The target is protein BOLA2 from flowering plants (Mesangiospermae).

Target sequence: MGVTKEQVESSLTSKLKPSHLEVTDTSGGCGASFVVEIVSEQFEGKRLLERHRLVNAALEEEMKEIHALSIKKAITPEQWKQQQESVEPKSEA

Starting nanobody, numbered sequentially along the chain: QVQLVESGGGSVQAGGSLRLSCAASGNTDNFYYYGWFRQAPGKEREGVAALYELDGKTYYADSVKGRFTVSLDNAKNTVYLQMNSLKPEDTALYYCAASDDNDLELFWGGSGGIYWGQGTQVTVSA

Predicted starting complex, target first:
């Protein structure tokens, strides 16, 4: 049996204290691969590579059992707000 | 607010060179891909070059390989396109693009979480 989605969520929540977190098991529920979207103030002032390192470090134990981890987004709350504004419909107004 | 501002376009004779610049401003440290697209009159917009921020790997359309080079200056948040050995068929409006989506196929297809510049014209005369 692989790592549960809840284990991944718990570790990320404990270590990175996200304001938004989505974890998806992409292995059909087998716990072999996951995709993560994470919003945390701890990413403030850090480049993407360092943000990815923080996520991987938070999941150090889980990474021993899973085959793949994909980080779809690793952003700050301010960047999350920015994305909400940039996806607003653009119309001729 | 994210802004991408292109510069460096212009007119040049075939065989010449141009260097395009794109300054990214605003909250920009979440972009996985930077790149350039172009659109000639009456044609679909096409990908020209892409760069992955995490490892610096670059990708090119077959039509520009060996002639164009994309690069990124992280300190200035500026992406460049060096265009050498220019041909009349390179004439197009060139767009800077950046994506906050960690997916090359989405970026190269011109979709996903892409921000676009206004475009800069490149005209290559015979």
């Amino acid at each position: 049996m692989g790592v549960t989605k809840e284990q991944v969520e718990s570790s990320l929540t404990s270590k990175l204290k996200p304001s938004h977190l989505e974890v998806t098991d992409t292995s059909g529920g087998c716990g072999a691969s996951f995709v993560v979207e994470i919003v945390s103030e701890q990413f403030e002032g850090k480049r993407l590579l360092e943000r990815h390192r923080l996520v991987n470090a938070a999941l150090e134990e889980e990474m021993k059992e899973i085959h793949a981890l994909s980080i779809k987004k690793a952003i700050t709350p301010e960047q999350w707000k920015q994305q909400q504004e940039s996806v607003e419909p653009k119309s001729e107004a | 607010q994210v802004q991408l501002v292109e510069s460096g376009g212009g007119s040049v004779q075939a065989g010449g060179s141009l260097r395009l610049s794109c300054a990214a401003s605003g909250n920009t440290d979440n972009f996985y891909y930077y790149g350039w697209f172009r659109q000639a009159p009456g044609k679909e917009r096409e990908g020209v070059a892409a760069l992955y921020e995490l490892d610096g790997k670059t990708y090119y359309a077959d039509s520009v390989k060996g002639r164009f080079t994309v690069s990124l200056d992280n300190a200035k948040n500026t992406v460049y396109l060096q265009m050498n050995s220019l041909k009349p068929e390179d004439t197009a409006l060139y767009y800077c693009a950046a994506s906050d989506d960690n997916d090359l196929e989405l970026f190269w297809g011109g979709s996903g979480g892409i921000y676009w510049g206004q475009g800069t014209q490149v005209t290559v005369s015979a």

Every structure here, and every gain, loss or tie in binding, is computed rather than measured.

Problem: Is G113T in the nanobody's CDR3 loop a neutral change as far as binding goes?

Solution: No, it is predicted to be beneficial. Gly113 has no side chain and makes no lasting contact with the target. Threonine hydrogen-bonds to the target's Lys73 and rests against its Gln83, so the gain probably comes from putting an idle position to work on a polar surface. This mutant becomes the parent, the design on which further mutations are made.

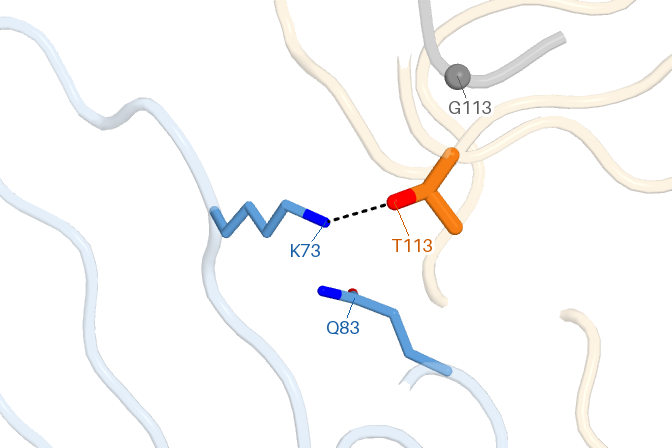
G113T, with the old residue in gray, the new side chain in orange and target residues Lys73 and Gln83 in blue. Each close-up shows one of several predicted models, with close polar atoms joined by dashes; the text follows the consensus of the predictions, so the two can differ.

Problem: Would N30G in CDR1 plus D100W in CDR3 be considered an affinity-maturing change?

Solution: Yes, the pair matures predicted affinity. Asp100 gives up a salt bridge to the target's Lys73, but tryptophan spreads its broad ring over target residues Ile75, Gln79, Gln82 and Gln83. Asn30 lies against Ile75 and Gln79 in the parent, while glycine only grazes the target, so one mutation may make room for the other. Neither can be credited alone. Nearby, the binder's Asp29 loses its salt bridge to target Arg51 and settles against Lys46. Both mutations are carried forward.

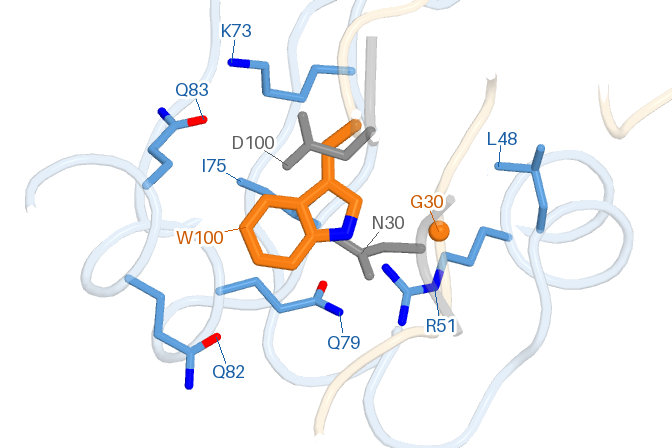
D100W and N30G, with target residues including Lys73, Ile75, Gln79, Gln82 and Gln83.

Problem: Is G30Y a gain-of-affinity substitution?

Solution: No, it sharply reduces predicted affinity. Gly30 sits just within reach of the target's Leu48, Arg51 and Ala74. With tyrosine there, the nanobody cannot be placed reliably on the target, leaving no new contacts to interpret. A plausible reading is that the ring has nowhere to go.

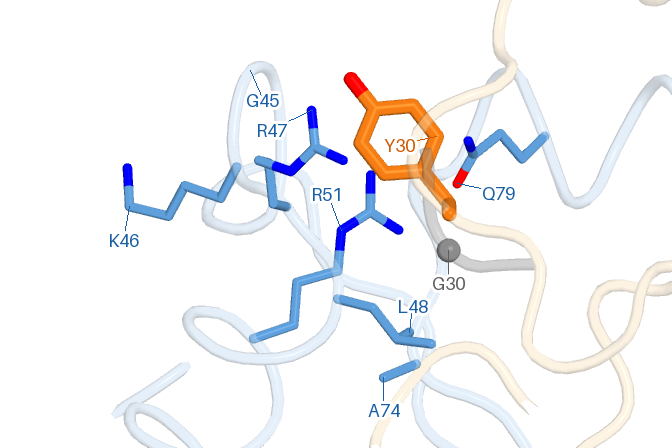
G30Y, with target residues including Leu48, Arg51, Ala74 and Gln79.

Problem: Is Y52N in CDR2 neutral for binding?

Solution: Yes, it is predicted to be about neutral. Neither tyrosine nor asparagine holds a steady contact with the target, which fits the indifference, and only a few packing contacts shift elsewhere. The parent keeps Tyr52.

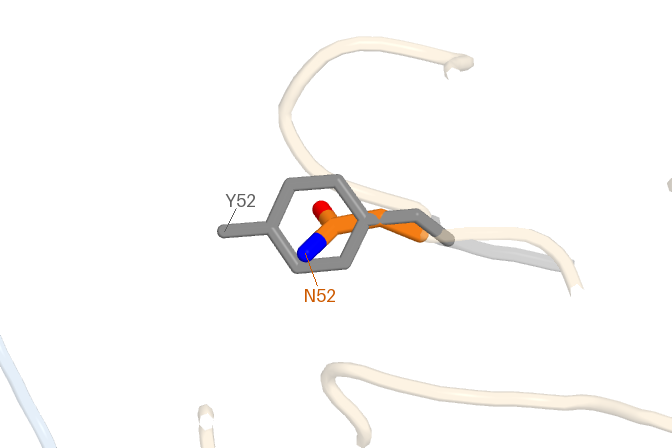
Y52N, with no target residue close enough to be drawn.

Problem: Would N27E with D29E, both in CDR1, count as affinity maturation?

Solution: No, they erode predicted affinity. Glu27 keeps a backbone hydrogen bond to the target's Gln79 but loses the one made by the asparagine side chain. It also brings a negative charge close to the target's Glu78, where repulsion is a likely cost. Glu29 retains the aspartate's contacts and adds packing against target Arg47. Neither mutation is kept.

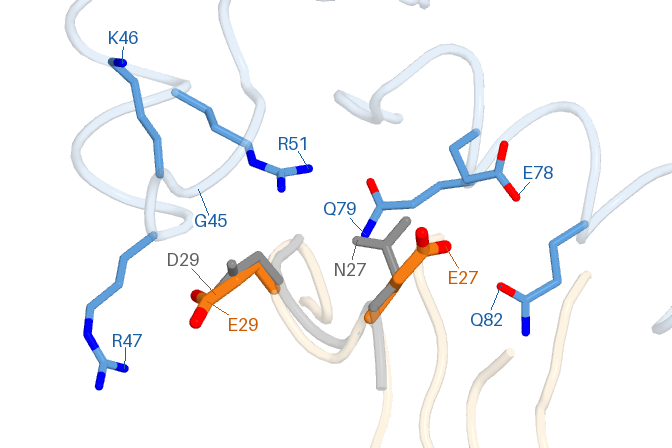
N27E and D29E, with target residues including Lys46, Arg47, Glu78 and Gln79.

Problem: Is D29F in CDR1 with E53N in CDR2 a gain-of-affinity pair?

Solution: No, modelled affinity falls. Phe29 covers more of a target loop, touching Gly45 and Arg47 as well as Lys46. Asn53, however, loses the glutamate's salt bridge to target Arg47 and most of its contact with Leu48. Removing two acidic side chains beside this positively charged loop may cost more than the ring returns.

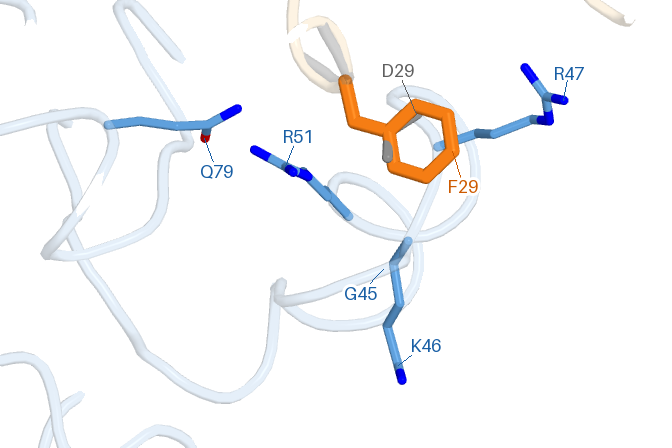
D29F, with target residues Gly45, Lys46, Arg47, Arg51 and Gln79.

Problem: Are F31I in CDR1 and T113Y in CDR3 neutral as far as binding goes?

Solution: No, together they are predicted to be detrimental. Position 31 only brushes the target's Leu48 with either side chain. Tyr113 keeps the threonine's packing on target Gln83 and extends to Val87, while the binder's Glu53 slips off Leu48. These modest differences do not clearly explain the loss.

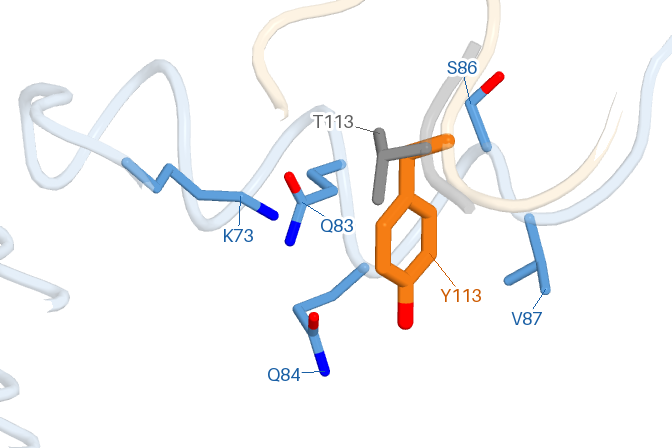
T113Y, with target residues Lys73, Gln83, Gln84, Ser86 and Val87.

Problem: Would N27H plus G30Q be an affinity-maturing change?

Solution: No, it erodes predicted affinity severely. His27 leans on the target's Glu78 and Gln82 and abandons both of the asparagine's hydrogen bonds to Gln79. Gln30 finds new contacts with target Arg47 and Leu48. Between them, the binder's Asp29 regains its salt bridge to Arg51 but loses its backbone bond to Gln79. CDR1 appears to be pulled out of position, which fits a shortage of room at position 30, though histidine may share the blame.

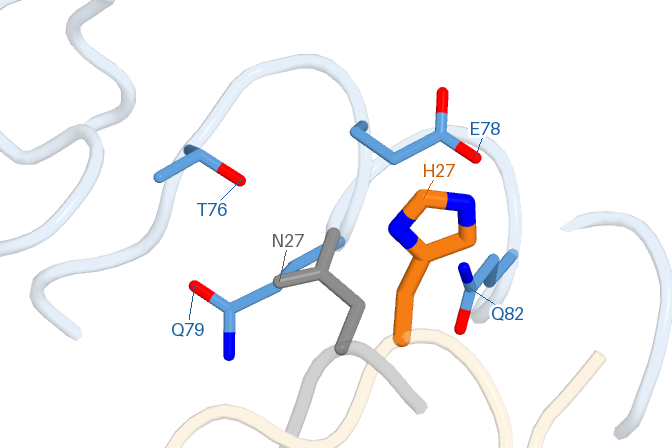
N27H, with target residues Thr76, Glu78, Gln79 and Gln82.

Problem: Do Y32I in CDR1 and W100N in CDR3 bring a gain of affinity?

Solution: No, predicted affinity drops steeply. In the parent, Tyr32 lies against the target's Leu48 and His52 and hydrogen-bonds to the histidine, while Trp100 covers Ile75 and the nearby glutamines. The mutant has no trustworthy bound structure. Losing both rings probably strips away too much of the surface that seats the nanobody.

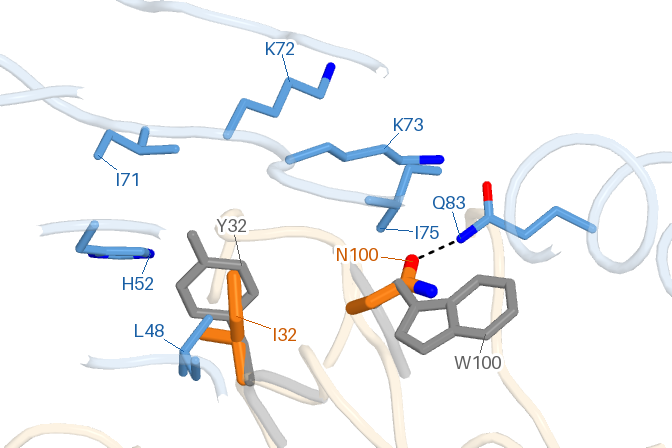
W100N and Y32I, with target residues including Leu48, His52, Ile75 and Gln83.

Problem: Is D29E combined with L54F in CDR2 a neutral change?

Solution: No, it is computed to be detrimental. Glu29 makes the same contacts as aspartate, and Phe54 adds the target's His52 to the leucine's partners, Leu48 and Leu49. The binder's Trp116 does lose touch with target Pro89, but that also happens in the neutral Y52N mutant, so the contacts leave this result unexplained.

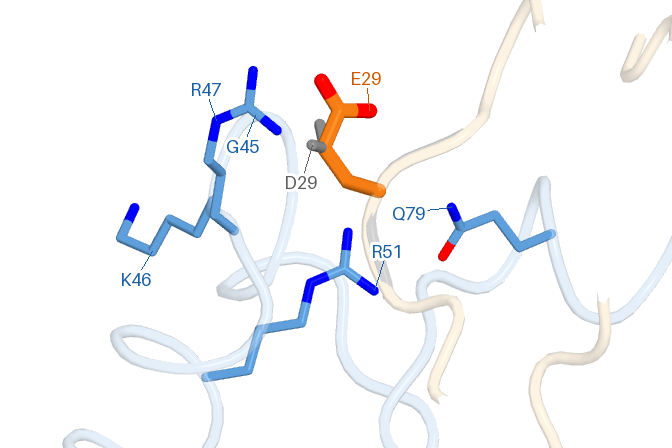
D29E, with target residues Gly45, Lys46, Arg47, Arg51 and Gln79.

Problem: Would Y32F be considered affinity-maturing?

Solution: No, it erodes predicted affinity. Phenylalanine is tyrosine without the hydroxyl. Its ring still meets the target's Leu48 and now touches Ile71, but both the hydrogen bond and the packing with His52 disappear. This single mutation suggests that the site rewards a polar tip on the ring.

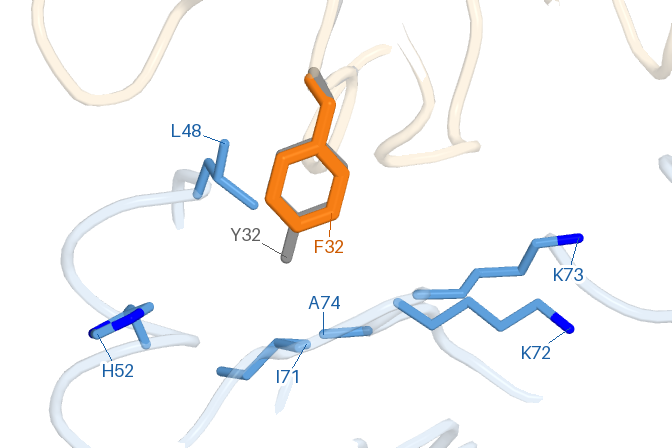
Y32F, with target residues including Leu48, His52 and Ile71.

Problem: Is I114L with Y115T, at the end of CDR3, a gain-of-affinity pair?

Solution: Yes, predicted affinity improves. Tyr115 hydrogen-bonds to the backbone of target Gln83 and rests on Ser86, whereas threonine hardly reaches the target. In exchange, Leu114 makes a backbone hydrogen bond to Ser86 that Ile114 lacks. Hydrogen bonds also appear from the binder's Val2, Arg45 and Asp101 to the target's Gln82, Pro89 and Gln83, respectively. The benefit seems to come from how the whole nanobody settles, and both mutations join the parent.

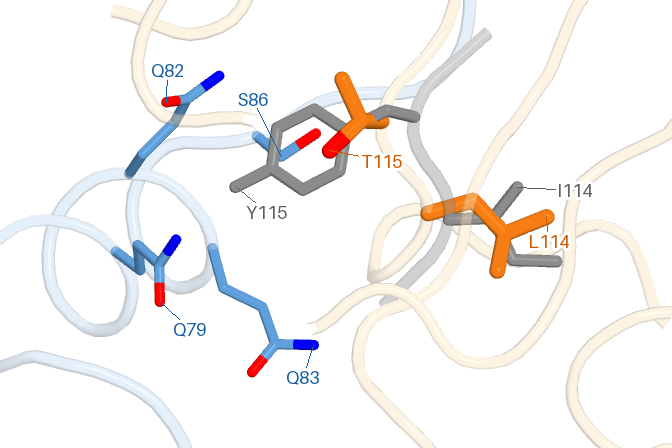
Y115T and I114L, with target residues Gln79, Gln82, Gln83 and Ser86.

Problem: Is Y32F together with G112P in CDR3 neutral for binding?

Solution: No, it is predicted to be detrimental. Phe32 keeps its packing but cannot make the tyrosine's hydrogen bonds, which in this parent reach the target's His52 and the backbone of Ile71. Proline stiffens a loop and has no backbone NH, and the backbone bonds from binder positions 112 and 114 to target Ser86 both vanish. The binder's Arg45 also lets go of target Pro89. Either mutation could contribute.

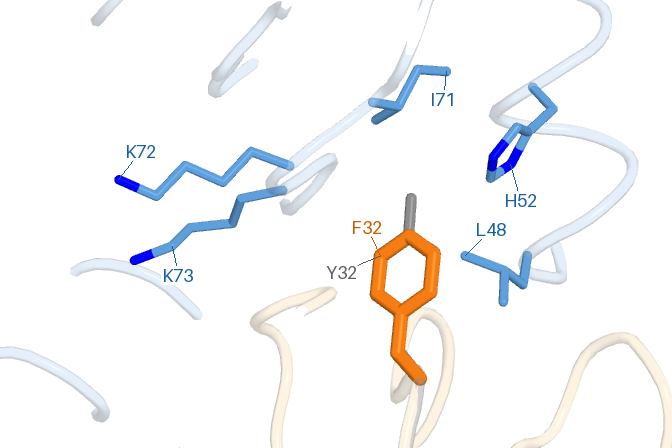
Y32F, with target residues Leu48, His52, Ile71, Lys72 and Lys73.

Problem: Would L114F count as an affinity-maturing change?

Solution: No, it erodes modelled affinity. Phe114 loses the backbone hydrogen bond to the target's Ser86. In the binder's framework, Arg45 also loses its salt bridge to target Glu88 and its hold on Pro89. The bulkier ring probably disturbs how this target loop lies against the nanobody.

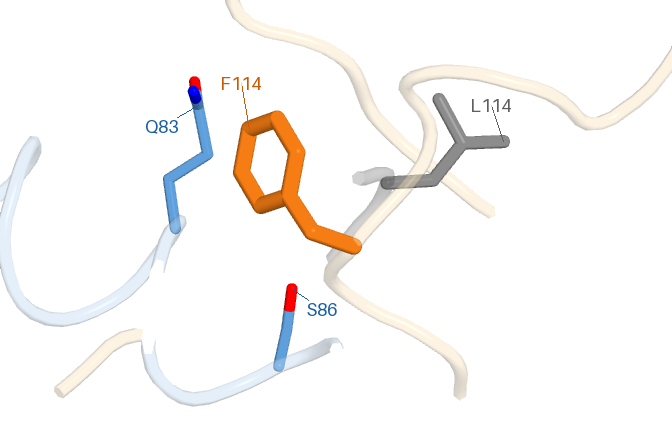
L114F, with target residues Gln83 and Ser86.

Problem: Is Y32V a gain-of-affinity substitution?

Solution: No, it reduces predicted affinity. Valine still touches the target's Leu48, but this short, nonpolar side chain loses the tyrosine's links to His52 and Ile71. Other contacts rearrange, with gains as well as losses. As with phenylalanine, hydrophobic contact alone seems insufficient here.

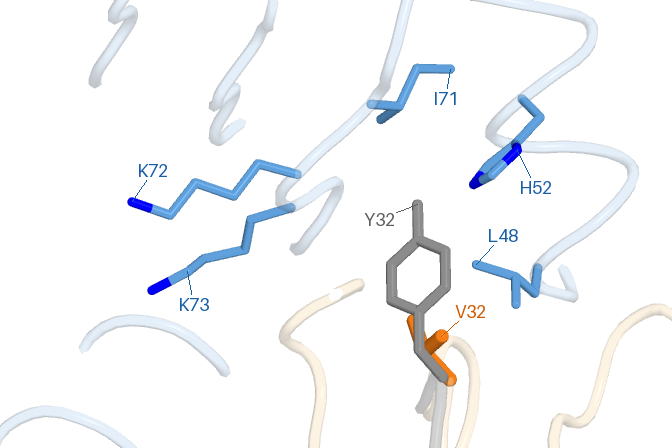
Y32V, with target residues Leu48, His52, Ile71, Lys72 and Lys73.

Problem: Are E53W in CDR2 and D101Y in CDR3 neutral as far as binding goes?

Solution: No, the pair is predicted to be detrimental. Trp53 rests on the target's Leu48 just as glutamate does, gaining no new partner. Tyr101 packs against target Lys72, Lys73 and Gln83 and hydrogen-bonds to the latter two, but it sacrifices the aspartate's salt bridge to Lys73. The binder's Thr113 also loses its backbone bond to Gln83. Again, added aromatic surface may not repay the loss of negative charge.

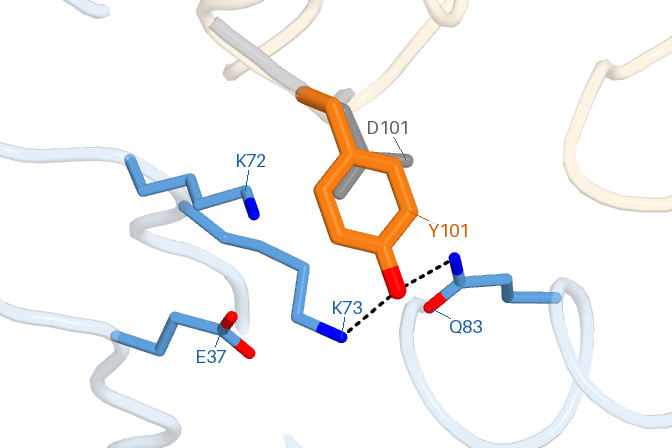
D101Y, with target residues Glu37, Lys72, Lys73 and Gln83.

The best design overall carries N30G, D100W, G113T, I114L and Y115T. It is predicted to bind far better than the starting nanobody, and its interface is modelled with confidence.

Final sequence: QVQLVESGGGSVQAGGSLRLSCAASGNTDGFYYYGWFRQAPGKEREGVAALYELDGKTYYADSVKGRFTVSLDNAKNTVYLQMNSLKPEDTALYYCAASWDNDLELFWGGSGTLTWGQGTQVTVSA

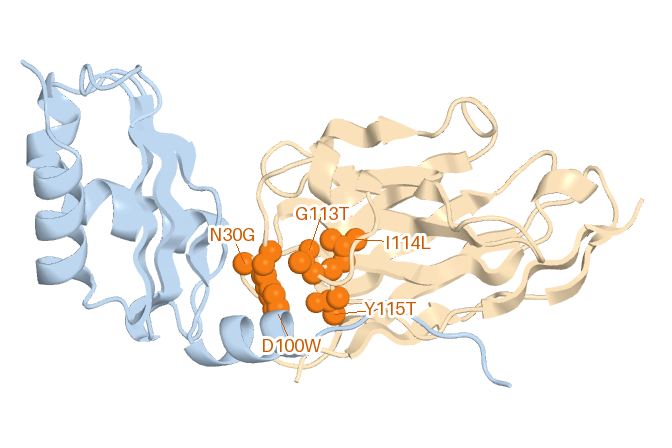
The final complex, with the target in pale blue, the binder in pale orange and the side chains that differ from the start as orange spheres.

Against this target, the predictions favor two aromatic anchors on the binder. Trp100 covers the target's Ile75 and the glutamines of the neighboring helix, while Tyr32 lies on Leu48 and His52 and supplies hydrogen bonds that phenylalanine and valine cannot. CDR1 does best with glycine at position 30 and with Asn27 and Asp29 holding target Gln79.

Around those anchors, the favored chemistry is largely polar: Asp101 paired with the target's Lys73, Glu53 near its Arg47 and Leu48, and a small threonine at 113 against its Gln83. Gly112 and the combination of Leu114 and Thr115 go with backbone bonds to target Ser86, and with framework Arg45 engaging Glu88 and Pro89.

The predictions disfavor bulk at position 30, phenylalanine at 114 and loss of the Tyr32 hydroxyl. Paired mutations argue, less directly, against a negative charge beside the target's Glu78, proline at 112, and trading the binder's acidic residues at 29, 53 and 101 for rings. A larger side chain often touches more of this target without improving predicted binding.